# Mutation trials on a nanobody against an antibiotic biosynthesis monooxygenase

Target, antibiotic biosynthesis monooxygenase from Rhodospirillales: MTGKSMAQGVWQLVRVEVRPDLVEAFLEVQGANAAGSRQEPGCERFQVARARGEEQPGGPAIFYFWEEFRDEAAIDAHRQAPHFQAWKRWLETQPDGAVTRKGIRLEPTGI

Starting nanobody, numbered sequentially: DVQLQASGGGSVQAGGSLRLSCVASQNIDDLPLMGWYRQVPGSQRERVALIAGSFTLYAGSVEGRFTISRDNAKNSIYLQMNNLKPEDSAVYYCRALDRRFYWGQGTQVTVSS

Every structure and effect on binding described here comes from computation, not experiment.

## Trial 1: P32A

The binder's CDR1 residue Pro32 rests against target Ala86, Arg89 and Trp90. Predicted binding is about the same with P32A. Alanine keeps only the Trp90 contact, suggesting that the proline ring contributes little. The starting design remains the incumbent.

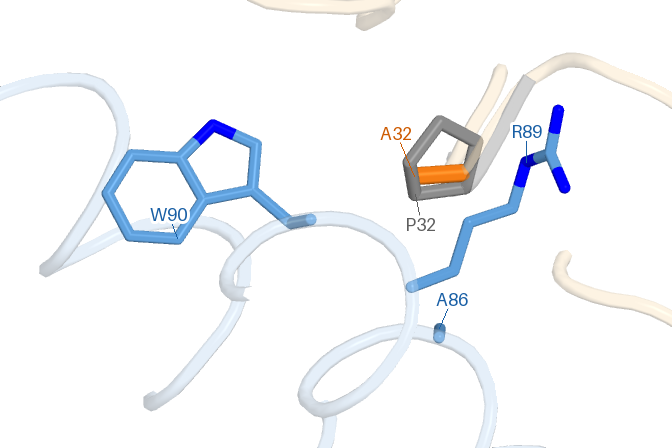
P32A beside target Ala86, Arg89 and Trp90, with the old side chain gray, the new one orange and target residues blue. These views use one predicted model apiece and draw its polar contacts as dashes; a bond that most other predictions lack is treated as absent in the text.

## Trial 2: F101S

Phe101 in CDR3 lies across target Glu24, Ala25 and Glu28. Against the incumbent, F101S is computed to bind worse and is dropped. The complex cannot be modelled reliably; serine is probably too small and polar to cover this helical surface.

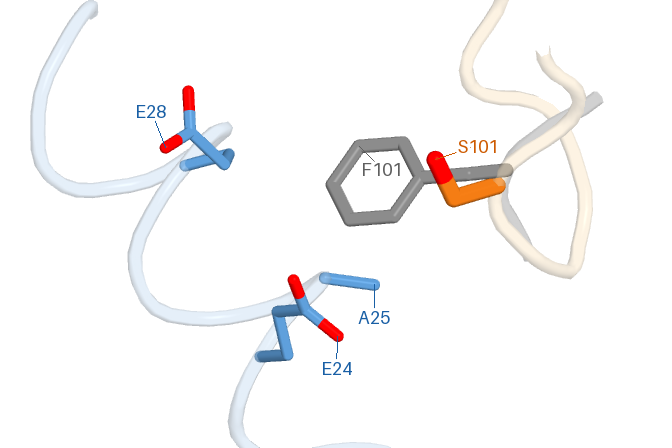
F101S with target Glu24, Ala25 and Glu28.

## Trial 3: D98T and R100K

In CDR3, Asp98 grazes target Trp90, Thr93 and Gln94, while Arg100 has no consistent partner. For this pair, the model expects binding to rise, and both mutations enter the incumbent. Thr98 only brushes Trp90 and Thr93, and Lys100 stays unengaged. The contacts do not explain the gain, and neither mutation can be credited alone.

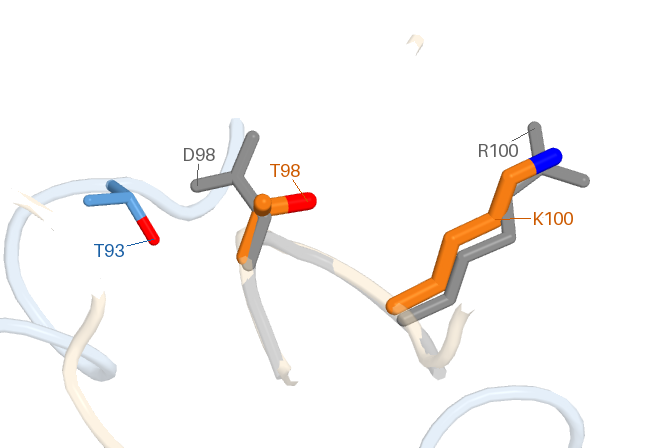
D98T and R100K near target Thr93.

## Trial 4: R95Y

Arg95 in CDR3 forms a salt bridge with target Glu24 in the incumbent. In this model, R95Y appears to leave the binder far better at binding the target, and it is kept. Tyrosine packs against Glu28 and hydrogen-bonds to it. Binder Tyr37 and Leu97 also close onto Glu28, and Leu33 onto Val29. A snugger fit around this glutamate probably outweighs the lost charge pair.

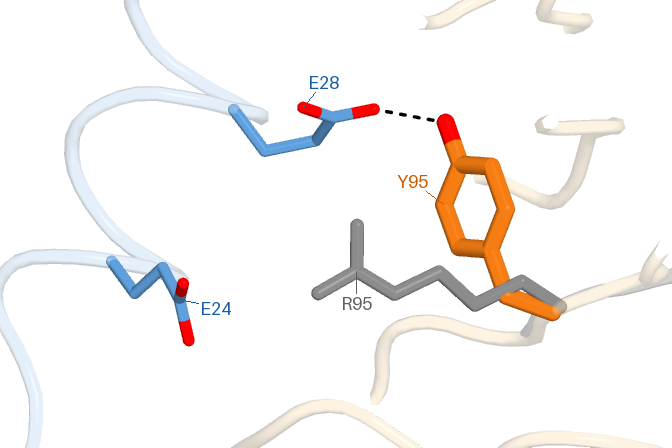
R95Y with target Glu24 and Glu28.

## Trial 5: R99V

Arg99 in CDR3 touches target Pro95 and makes backbone hydrogen bonds to Trp90 and Gln94. R99V brings essentially no predicted change in binding and is not adopted. Valine keeps both bonds and leans on Thr93, although binder Leu33 loses Glu28. The backbone may matter more here than the positive charge.

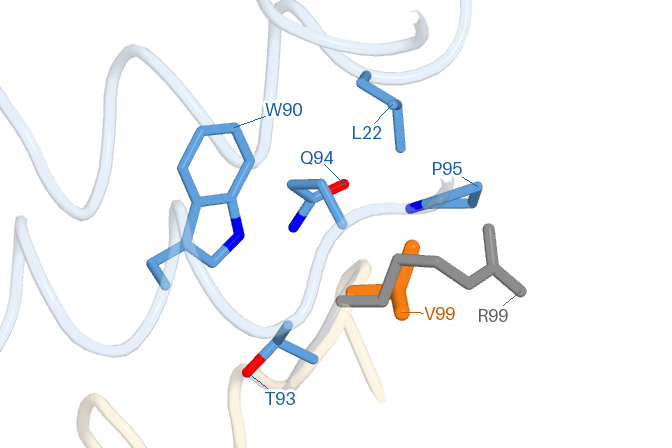
R99V among target Trp90, Thr93, Gln94 and Pro95.

## Trial 6: L97W and R99T

Leu97 in CDR3 nestles among target Ala25, Glu28, Val29 and Trp90, while Arg99 meets Trp90, Gln94 and Pro95. Compared with the incumbent, the pair is predicted to bind far worse and is discarded. No dependable pose emerges. Tryptophan may overfill the leucine's space, but its effect cannot be separated from threonine's.

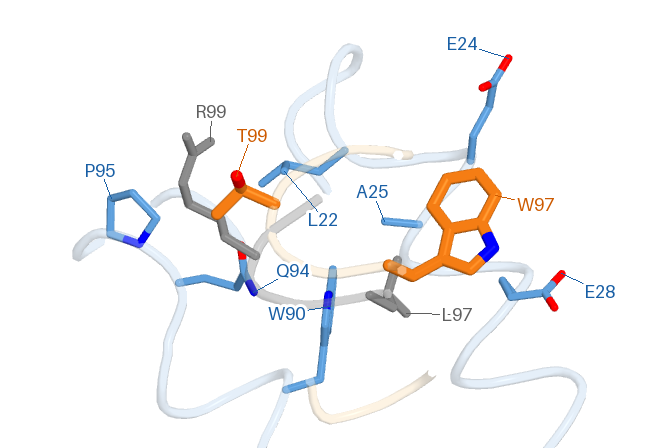
L97W and R99T near target Ala25, Glu28, Trp90 and Gln94.

## Trial 7: L33F and L57S

Leu33 in CDR1 contacts target Glu28 and Val29, and Leu57 in CDR2 contacts Ala35. The model expects binding to fall steeply with these mutations, so the incumbent stands. The binder's placement becomes uncertain. Crowding by phenylalanine, lost nonpolar contact with serine, or both could be responsible.

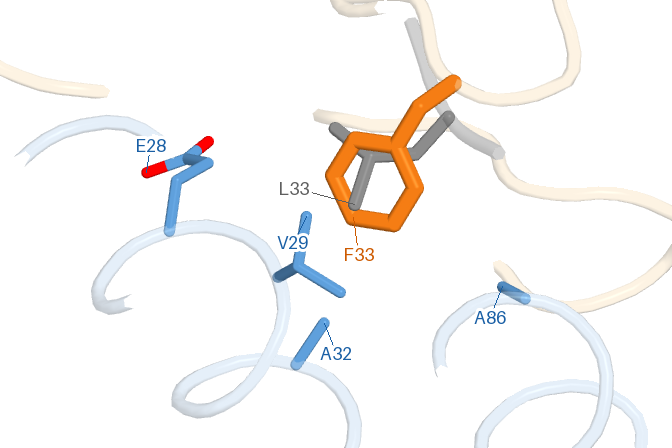
L33F with target Glu28, Val29, Ala32 and Ala86.

## Trial 8: P32A

In the current incumbent, Pro32 packs only against target Trp90. P32A appears in this model to make a better binder, and it is carried forward. Alanine has no stable contact itself, but binder Asp29 gains packing and a salt bridge with Arg89, and Leu31 reaches Gln85. CDR3 gives up some contacts with Trp90 and Pro95. Removing proline may let CDR1 settle differently, a benefit that seems to depend on the mutations acquired since trial 1.

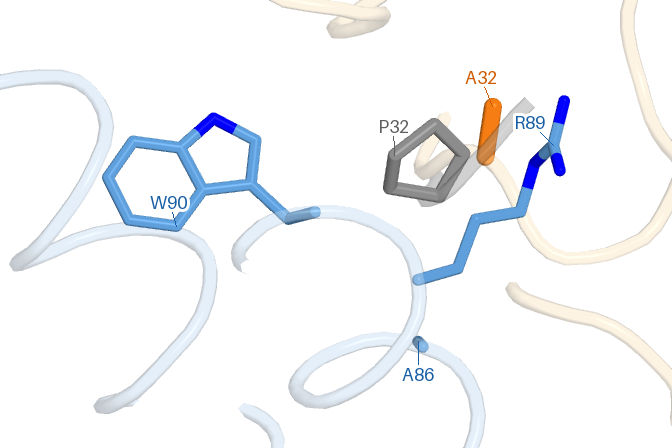
P32A with target Ala86, Arg89 and Trp90.

## Trial 9: L97Y

Leu97 now sits against target Ala25, Glu28 and Val29. The predicted effect of L97Y is a large decrease in binding, and leucine stays. The model finds no convincing pose. As with tryptophan in trial 6, an aromatic ring may be too bulky here.

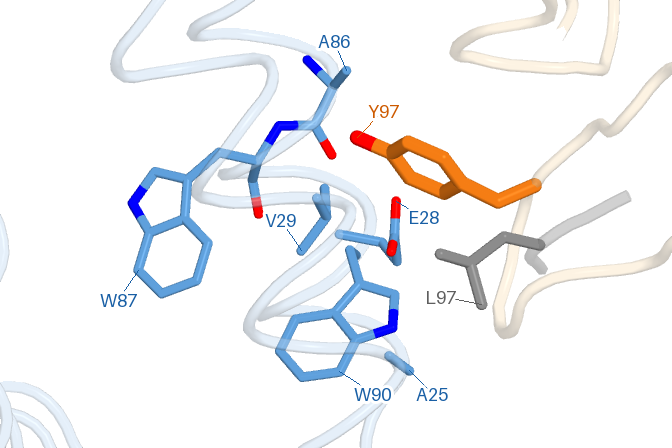
L97Y among target Ala25, Glu28, Val29 and Trp90.

## Trial 10: A52P

Ala52 in CDR2 lightly touches target Pro82 and Ala86. Relative to the incumbent, A52P is far worse in computed binding and is rejected. Proline meets His83 and binder Phe55 gains Gln39, but Leu50 and Phe55 both leave target Ala32. The rigid ring may reshape CDR2 and lift it off that helix.

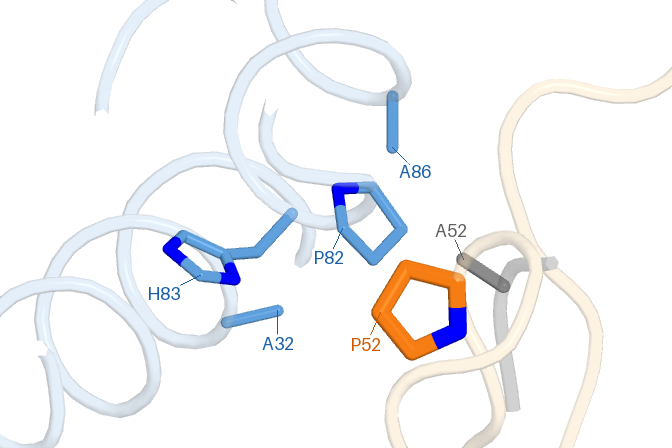
A52P with target Ala32, Pro82, His83 and Ala86.

## Trial 11: A52Y

The same Ala52, just within reach of target Pro82 and Ala86, becomes tyrosine. For A52Y, the model expects binding to fall sharply, and alanine is retained. The ring packs against Pro82, Gln85 and Ala86, but CDR1 loses its hold on Arg89 and Gln85. Both replacements add local contacts while displacing others, suggesting that this position needs to stay small.

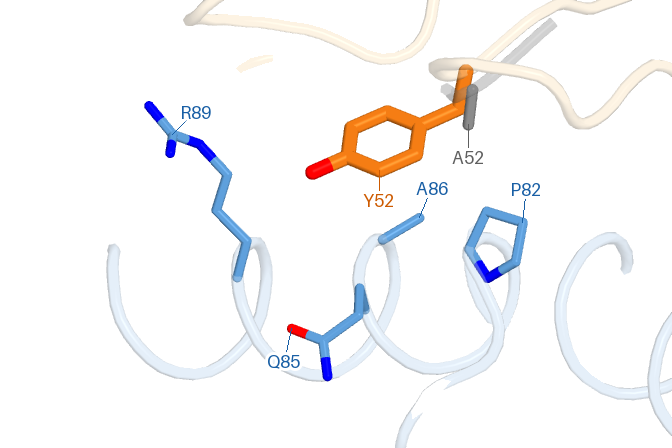
A52Y with target Pro82, Gln85, Ala86 and Arg89.

## Trial 12: F55N

Phe55 in CDR2 spans target Ala32, Gly36, Pro82 and His83. In this model, F55N seems to leave the binder far worse at binding, and it is set aside. The resulting pose is unreliable. Small, polar asparagine probably cannot replace a ring that bridges two helices.

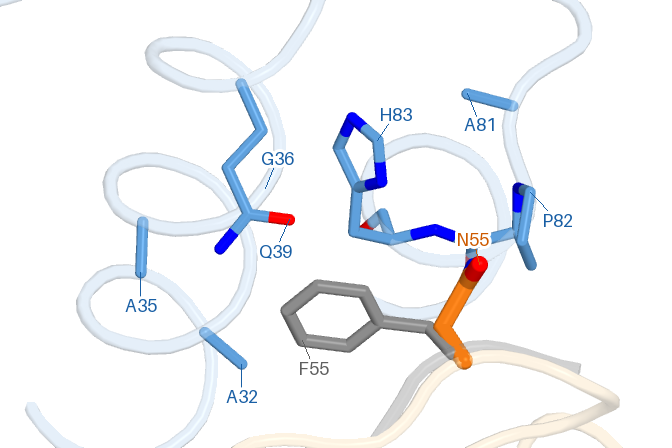
F55N laid onto the earlier design's pose, near target Ala32, Gly36, Pro82 and His83.

## Trial 13: Y95D

Tyr95 packs against target Glu28 and hydrogen-bonds to it. Y95D gives a large predicted loss of binding, so tyrosine stays. Aspartate makes no lasting contact, and the binder's Leu50 loses target Ala32 while Arg99 loses its bond to Gln94. A short acidic side chain likely both leaves a gap and repels the glutamate.

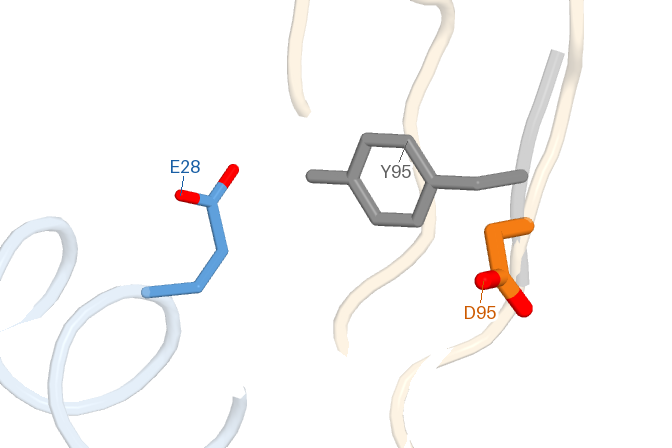
Y95D beside target Glu28.

## Trial 14: F55V and R99L

Phe55 covers target Ala32, Gly36, Pro82 and His83. Arg99 bonds through its backbone to Trp90 and Gln94, close to the like-charged Arg19. Set against the incumbent, this pair is predicted to bind far worse and is not kept. No trustworthy pose results. Losing the ring is a plausible cause, given trial 12, but R99L may contribute.

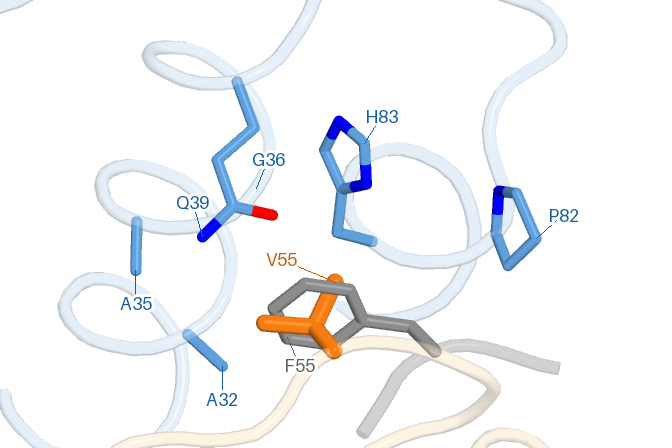
F55V with target Ala32, Gly36, Pro82 and His83.

## Trial 15: D29N

Asp29 in CDR1 packs against target Arg89 and forms a salt bridge with it. With D29N, the model expects binding to fall, and the incumbent holds. Asparagine only skims Arg89, while binder Leu31 loses Gln85 and Leu33 loses Glu28. Since the two side chains are similar in size, the negative charge probably helps anchor CDR1.

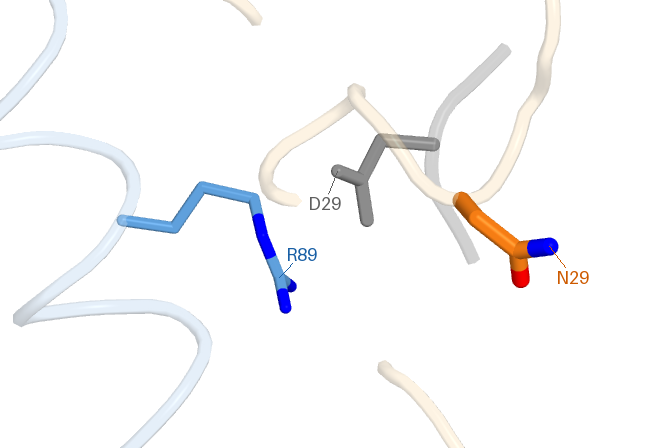
D29N beside target Arg89.

## Trial 16: R99S

Arg99 still lies near target Arg19, with backbone bonds to Trp90 and Gln94. As modelled, R99S appears to make a much poorer binder and is dropped. Only the Trp90 bond survives, and CDR1 loses Arg89 and Gln85. Removing the nearby like charge is no net help. Valine was tolerated in an earlier background, so a side chain with some nonpolar bulk may support this loop.

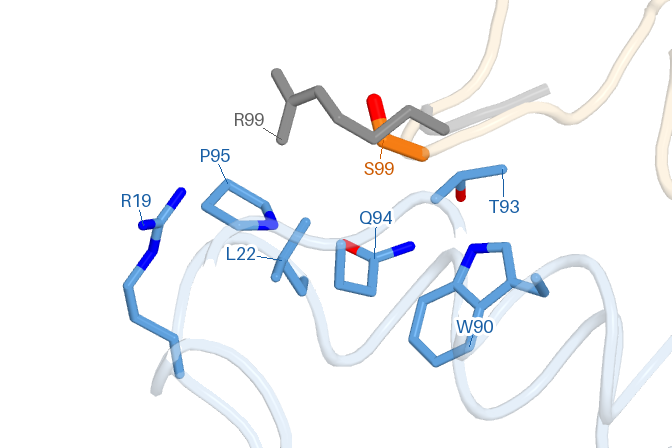
R99S near target Arg19, Trp90 and Gln94.

## Trial 17: L50W

Leu50 in CDR2 rests on target Ala32. The computed change for L50W is a large drop in binding, and leucine remains. Tryptophan hydrogen-bonds to Glu28 and packs against target Gly31 and Ala32, but binder Leu33 shifts from Val29 to target Ala32. The bulky ring may disturb the surrounding fit, though the contacts do not fully explain so large a loss.

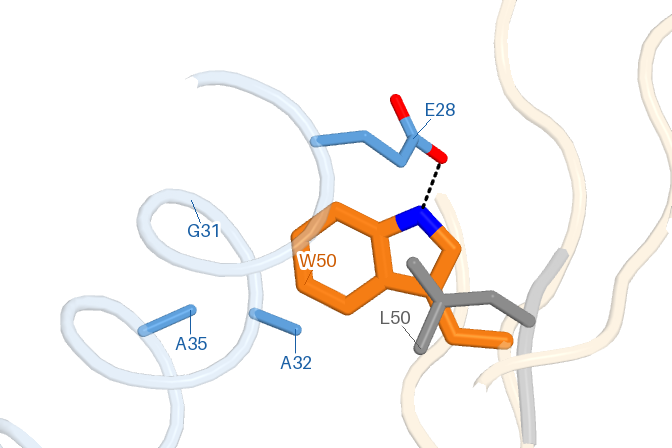
L50W with target Glu28, Gly31, Ala32 and Ala35.

## Trial 18: D29E and L57V

Asp29 pairs with target Arg89, and Leu57 lies against Ala35. Versus the incumbent, the double mutant is predicted to bind far worse and is rejected. Both new side chains make only glancing contact with those partners, and binder Leu31 loses Gln85. Glutamate may be too long or valine too short; this trial cannot apportion the loss.

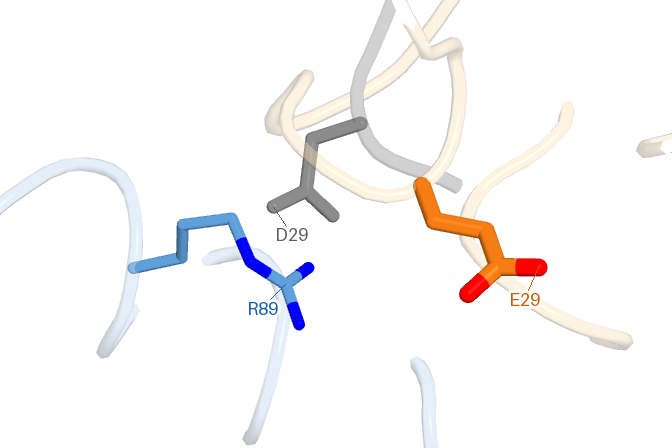
D29E beside target Arg89.

## The final design

The best design is the incumbent from trial 8, carrying P32A, R95Y, D98T and R100K. It is predicted to bind far better than the start, with a confidently modelled interface.

Final sequence: DVQLQASGGGSVQAGGSLRLSCVASQNIDDLALMGWYRQVPGSQRERVALIAGSFTLYAGSVEGRFTISRDNAKNSIYLQMNNLKPEDSAVYYCYALTRKFYWGQGTQVTVSS

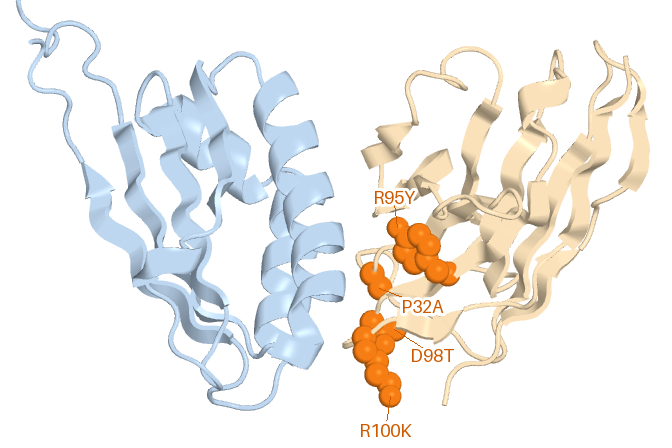
The final complex, with the target pale blue, the binder pale orange and side chains that differ from the start as orange spheres.

## What this target wants from a binder

The predictions favor a close fit around target Glu28. Binder Tyr95 and framework Tyr37 supply packing and hydrogen bonds, and framework Arg47 adds a salt bridge. Leu33, Leu97 and the Phe101 ring cover the neighboring helical surface. Further along, Leu50 and Leu57 meet target Ala32 and Ala35, while aromatic Phe55 reaches across to Pro82 and His83.

At the edges, the model favors aspartate at binder position 29 facing target Arg89, alanine at 32 in the final background, and a residue at 99 that preserves the backbone bonds to Trp90 and Gln94.

The predictions argue against aromatic bulk at binder positions 50, 52 and 97, proline at 52, aspartate at 95, and small polar residues at 55, 99 and 101. Extra contacts at one position are a poor guide when they cost the binder its fit elsewhere.